Nanobody recognition of a DUF952 protein from Bacillota

A tyrosine in a loop is the only aromatic residue at the site studied here, on a DUF952 domain-containing protein from Bacillota. The site also takes in an acidic loop and a helical stretch where leucine and alanine sit among charged residues. All structures and outcomes below were computed rather than measured, and real binding may differ.

Target sequence: MILHCIKKIDWEDRKNKTSWGEEELAKDGFIHCSTIELFWRVTKFFEEVEDELVILCIDEDQLDSEVVYEDTENTGKLFPHVYGLINNDAVVDVLPYLRDEEGQYIKNKEFIEFEDE

Starting nanobody sequence: QVQLVESGGALVQPGGSLRLSCAASGFTFDVLATSWYRQAPGKEREWVAAIIWETDATSYEDSVKGRFTISRDDARNTVYLQMNSLKPEDTAVYYCARVDLVGKRLRYYWGQGTQVTVSS

This is the structural model for those sequences.
Amino acid sequence: MILHCIKKIDWEDRKNKTSWGEEELAKDGFIHCSTIELFWRVTKFFEEVEDELVILCIDEDQLDSEVVYEDTENTGKLFPHVYGLINNDAVVDVLPYLRDEEGQYIKNKEFIEFEDE
Amino acid sequence: QVQLVESGGALVQPGGSLRLSCAASGFTFDVLATSWYRQAPGKEREWVAAIIWETDATSYEDSVKGRFTISRDDARNTVYLQMNSLKPEDTAVYYCARVDLVGKRLRYYWGQGTQVTVSS
Repeated sequence: MILHCIKKIDWEDRKNKTSWGEEELAKDGFIHCSTIELFWRVTKFFEEVEDELVILCIDEDQLDSEVVYEDTENTGKLFPHVYGLINNDAVVDVLPYLRDEEGQYIKNKEFIEFEDE
Repeated sequence: QVQLVESGGALVQPGGSLRLSCAASGFTFDVLATSWYRQAPGKEREWVAAIIWETDATSYEDSVKGRFTISRDDARNTVYLQMNSLKPEDTAVYYCARVDLVGKRLRYYWGQGTQVTVSS
């Protein structure tokens, strides 16, 4: 299970396509994903995003594209990167990105049994 | 084989404008996107702008938003970068890049670059 977080409006635009990720590939050369255990580390990138966000839960075994676990940002942790488009039949769940009243990330109940790394 | 050729780089004064061109030739595959990158001396190459083939949706790096515009002319197989309100920090070699999907594999193509210099 790997996670990808985007704006809900962008997901509404993408959810009926066969695949997506052209912009991410053009910009970064791969699509940034996370594991459940590492996701808390990337929530800082969403702190100033006022838009409603969703977390895409992706079964990496159903992806057509290669997933590479690597540390391209010198974080000391290996993050999954998708080197190709994400086929939507690999998206097995769509969860809300939860925030408290101060805008701070709240871990989804589906993830509670996974310890943060 | 796809070839990308940039043109339009020049020396301009601060506040000036330039239009860069990226002309593509060769076999056409399923194009996903075309991007502009730039590399200043002693710095890493950075992404500047992209245009998505299927939707014509555009995106920009924050420091160029409102000043740069990426566009496409399908009849000429050319992508443009209109650069307005140029600043000395925009000085760089500008590269176009294209990502195609061939089967399930990505193929990236790069141009040779064109020099943009913003100086008094």

Residues are numbered sequentially along each chain, not by an antibody scheme. At the start, the binder's S35 in CDR1 hydrogen-bonded to the backbone of target A26, framework Y37 bonded to the backbone of A26 and K27, and W47 lay against K27. Binder L32 and I52 met the helix glutamates, while in CDR3, K104 paired with target D64 and L106 rested on target L25, G84 and the tyrosine, Y83. Each design was made from the best one so far, called the reference, and compared with it.

With S35G+A50M+L106V+Y108H, predicted binding was much weaker. No reliable complex emerged, so the new contacts were unknown. Glycine removed the hydroxyl that had bonded to target A26, and histidine may have been too short to keep the tyrosine's bonds to the backbone of target L25 and G29.

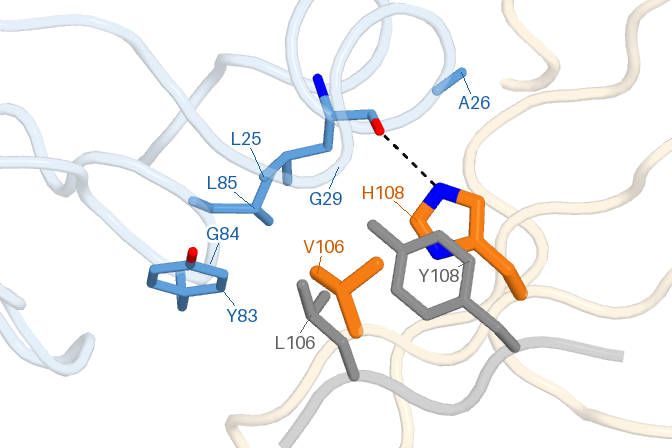
L106V+Y108H near target L25, G29 and Y83, with old side chains gray, new ones orange and target residues blue. Each close-up shows one of several predicted models, with close polar atoms joined by dashes; the discussion ignores those that don't recur across predictions.

Y108D alone was expected to reduce affinity greatly. The binder could no longer be placed with confidence. Aspartate cannot donate a hydrogen bond as tyrosine can, and it probably brought an unwelcome negative charge near target D28.

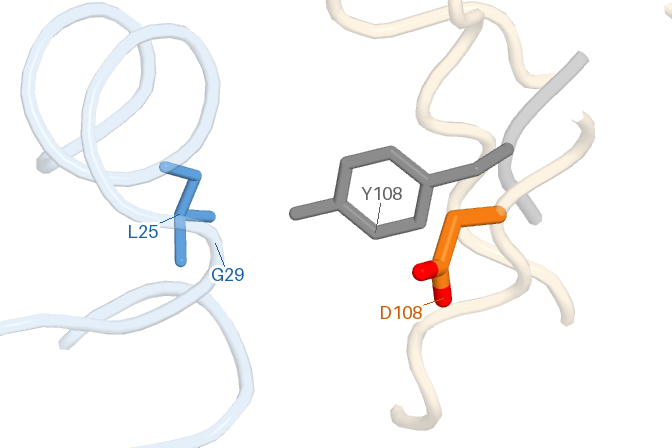
Y108D beside target L25 and G29.

A50L+I52L+S59T+L106F gave far weaker predicted binding, with an uncertain pose. Binder A50 had only grazed target A26, and L106 had fitted against target L25, Y83 and G84, so larger side chains may have crowded either spot.

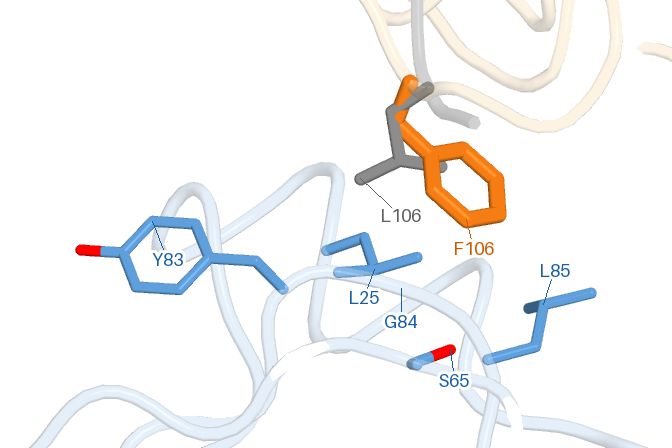
L106F with target L25, Y83 and G84.

For L32R+A50Y+S59R+L106Y, expected affinity fell sharply, and no dependable pose was found. Positions 50 and 106 again gained bulk. Arginines at 32 and 59 might have complemented target E22 and E23, but any such benefit did not rescue the combination.

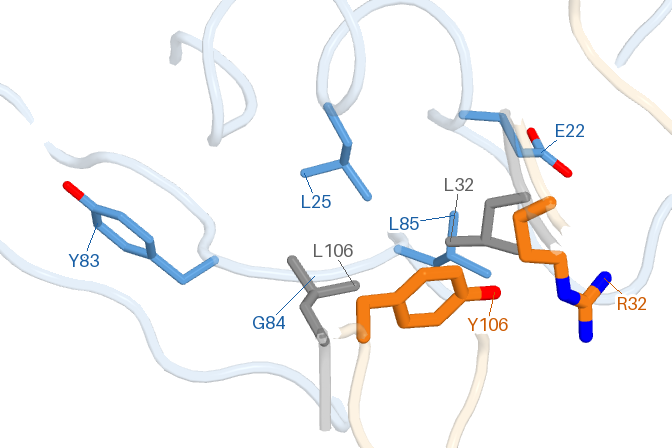
L32R+L106Y laid onto the reference pose, near target E22, Y83 and L85.

L32E+S35V+L101M+Y108N weakened predicted binding severely, leaving the arrangement unresolved. Glutamate replaced a leucine that had touched target E22, inviting repulsion. Valine could not keep the serine's bond to target A26, and asparagine lacked the tyrosine's reach.

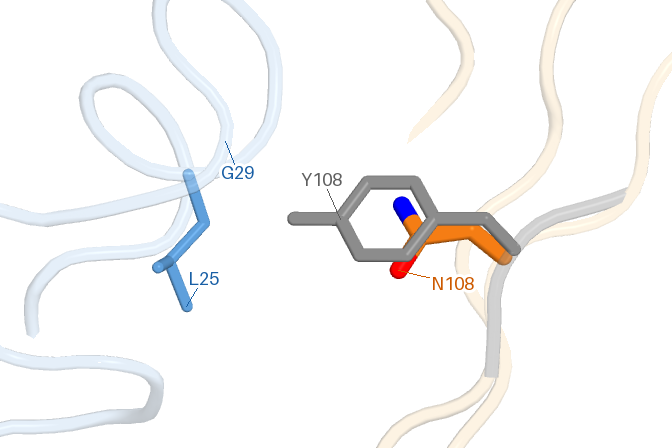
Y108N laid onto the reference pose, beside target L25 and G29.

D100V was expected to enhance affinity, and this design became the reference. Neither residue at this CDR3 position made a lasting target contact, so the contacts did not explain the gain. Losing a negative charge near an acidic site, or altering the loop's shape, may have helped.

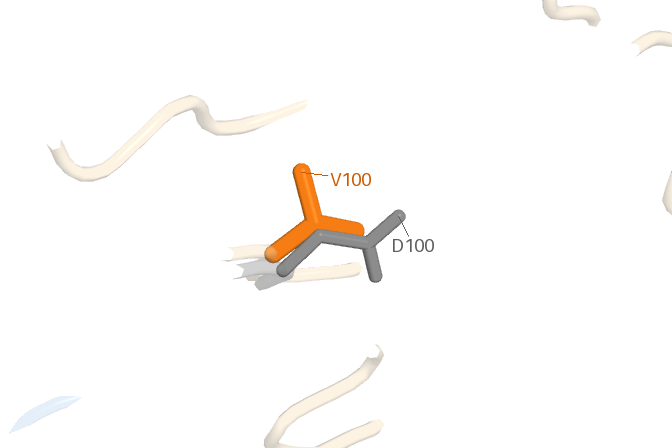
D100V, with no target residue close enough to be drawn.

S35F+V99T+L106V+Y108Q made predicted binding much weaker and yielded no trustworthy complex. Phenylalanine put a large ring where serine had bonded to target A26. Glutamine replaced a tyrosine that, in this reference, bonded to the backbone of target L25 and lay against G29.

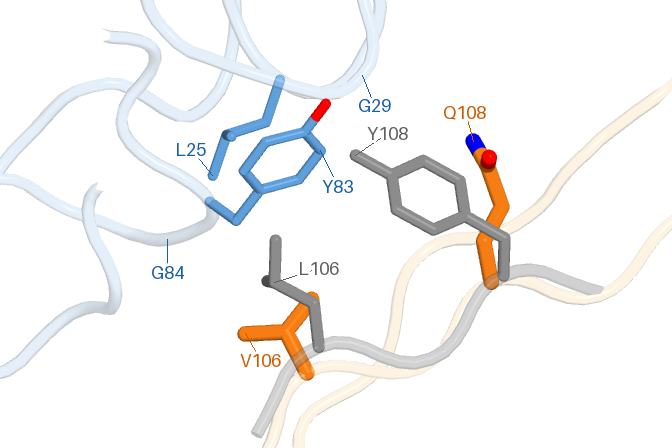
L106V+Y108Q laid onto the reference pose, with target L25, G29, Y83 and G84.

A large drop in expected affinity followed S35Y+I52L+V99I+Y108A, and the binder's placement was uncertain. Tyrosine kept a hydroxyl at position 35, but probably held it too far out to bond with target A26. Alanine at 108 gave up both the ring and its hydrogen bond.

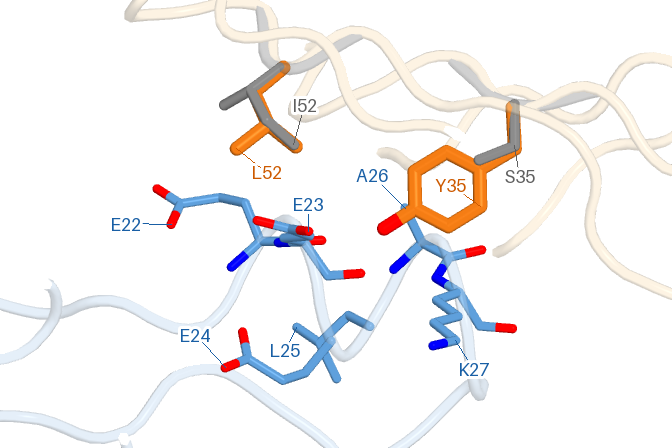
S35Y+I52L laid onto the reference pose, along target E22 to K27.

With L32V+K104N+L106A+Y108R, predicted binding was much stronger, and all four replacements joined D100V in the reference. Binder V32 kept contact with target E22 and exchanged L85 for L25. Binder N104 traded the lysine's salt bridge with target D64 for a hydrogen bond to that residue's backbone, while its own backbone bonded to target S65. Binder A106 still touched target L25 and Y83 and now formed a main-chain hydrogen bond with the Y83 backbone. Binder R108 stayed against target G29 and bonded to the backbone of D28 instead of L25.

Unchanged binder residues gained contacts too: A33 with target A26, V99 with target L25, and R105 through a salt bridge with target E66. Smaller side chains at 32 and 106 may have let the loops settle closer, although no single replacement could be credited.

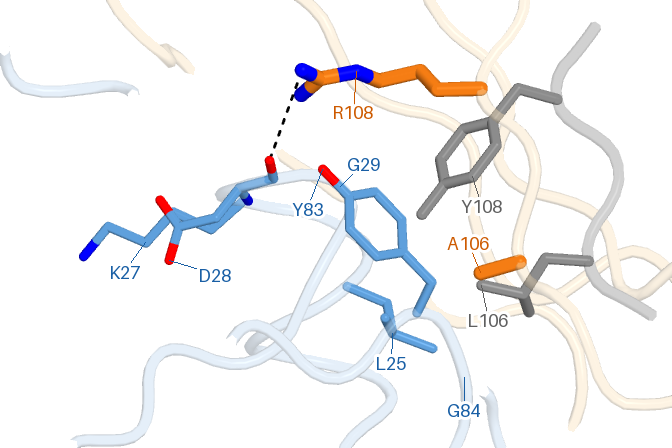
L106A+Y108R with target L25, D28, G29 and Y83.

V32I+L101I+A106P+R108K was expected to reduce affinity greatly. Proline, which has no amide hydrogen, lost the main-chain bond to target Y83. Lysine kept the arginine's charge but only brushed the target, without the bond to D28. Binder I32 lost target L25, I101 lost target L85, and N104 no longer lay against target D64, suggesting a fit sensitive to shape.

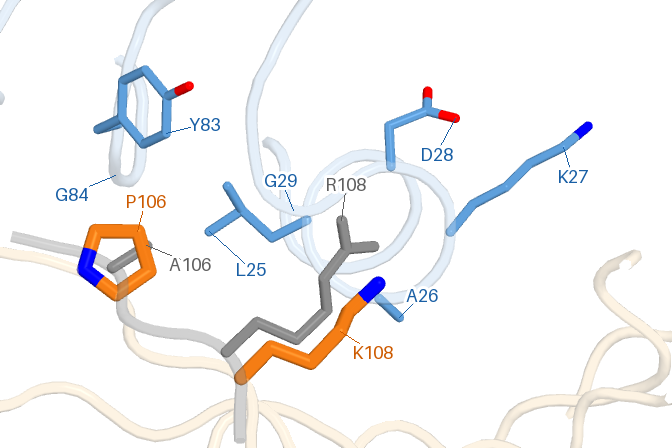
A106P+R108K with target L25 to G29, Y83 and G84.

D56G left predicted binding essentially unchanged and was not kept. Neither aspartate nor glycine at this CDR2 position engaged the target consistently.

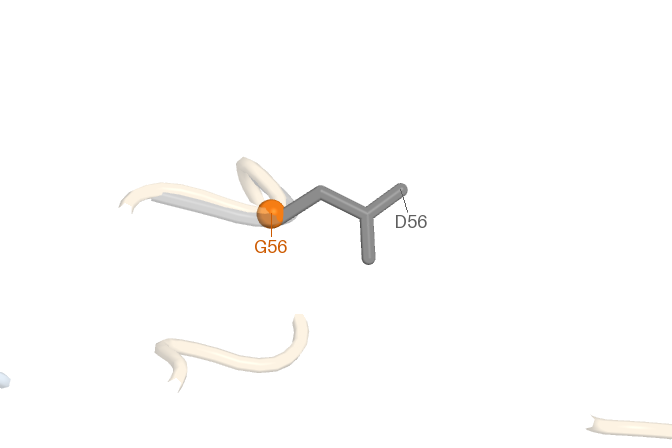
D56G, with no target residue near enough to be shown.

E54S made no appreciable difference to expected affinity, so the reference stood. Serine removed a like charge near target E22 but made no lasting contact, suggesting that the repulsion had cost little.

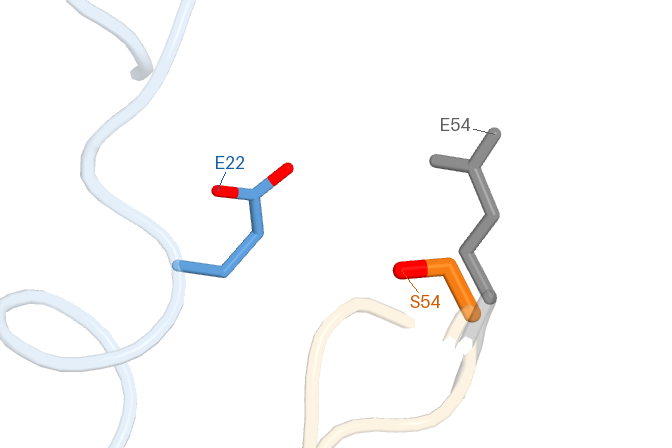
E54S beside target E22.

After V32M+L101D+R105M+A106N, predicted binding was far weaker, with no credible pose. Methionine at 105 could not form the salt bridge to target E66, and aspartate put a charge where leucine had touched target L85. The larger residues at 32 and 106 may also have obstructed a close approach.

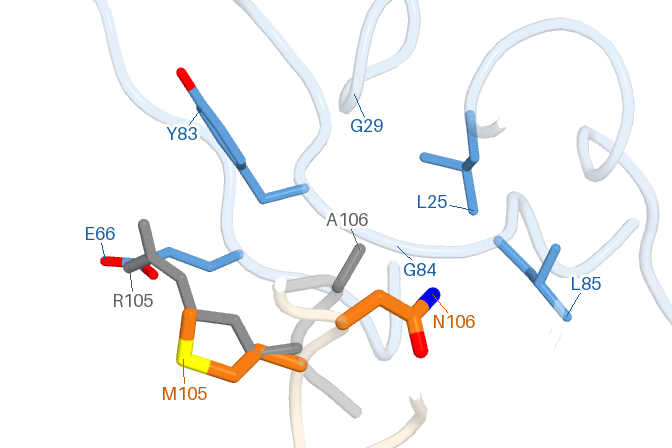
R105M+A106N laid onto the reference pose, near target L25, E66 and Y83.

I52T+V99I+R105Y+A106S was expected to reduce affinity. Binder T52 still touched target E22 and E23, I99 added target A26, and S106 added hydrogen bonds to the backbone of target G29 and G84. However, binder Y105 lay against target E66 without a salt bridge and lost Y83, and binder R108 lost its packing against G29. These losses may have outweighed the new contacts.

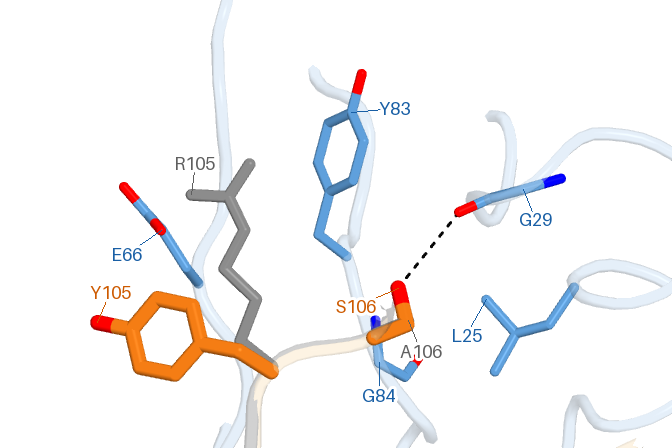
R105Y+A106S with target G29, E66, Y83 and G84.

S35F+I52A+R105K+R108T led to much weaker predicted binding, and the complex could not be modelled reliably. The hydroxyl that bonded to target A26 was again gone, alanine offered less surface to target E22 and E23, and threonine was probably too short to reach target D28.

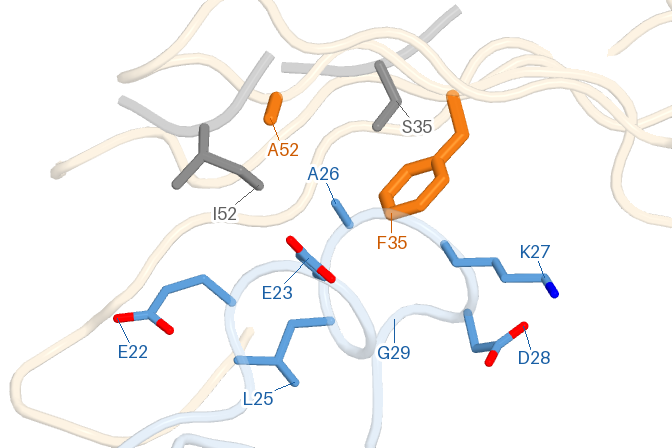
S35F+I52A with target E22, E23, A26 and K27.

With E54S+D56G+A57S+R107Y, predicted binding was stronger, and the design became the reference. Binder S54 only skimmed target E22, and the other positions had no persistent target contact before or after, so the contacts explained little. Since E54S and D56G had each been neutral alone, the gain may have come from A57S, R107Y or the combination.

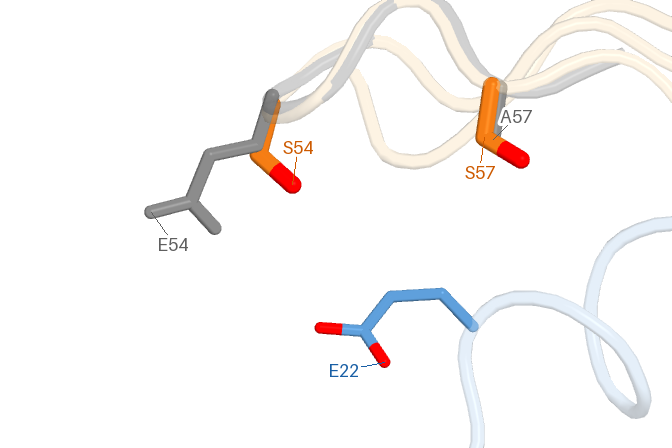
E54S+A57S near target E22.

This design was the best overall, with predicted binding far stronger than at the start and a confidently modelled interface. It carried L32V+E54S+D56G+A57S+D100V+K104N+L106A+R107Y+Y108R.

Final nanobody sequence: QVQLVESGGALVQPGGSLRLSCAASGFTFDVVATSWYRQAPGKEREWVAAIIWSTGSTSYEDSVKGRFTISRDDARNTVYLQMNSLKPEDTAVYYCARVVLVGNRAYRYWGQGTQVTVSS

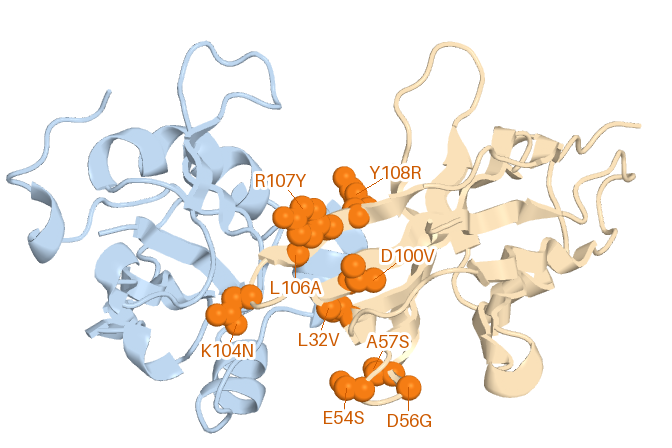
The whole final complex, with the target pale blue, the binder pale orange and side chains that differ from the start as orange spheres.

The predictions favored a binder that hydrogen-bonds to this target's exposed backbone. Along the helix, that meant a small hydroxyl side chain at binder position 35, tyrosine at 37 and arginine at 108, supported by nonpolar packing from V32, A33, W47, I52 and V99. Against the target's loops, they favored leucine at 101 for L85, asparagine at 104 for D64 and S65, arginine at 105 for E66, and alanine at 106 with its backbone free to pair with Y83. Valine was preferred to aspartate at 100, despite making no steady contact.

The clearest thing to avoid was aspartate at 108, which greatly weakened predicted binding by itself. The predictions also disfavored designs that replaced binder S35 or R105, enlarged A50, or put proline or an aromatic ring at 106, although these replacements were seen only in combinations.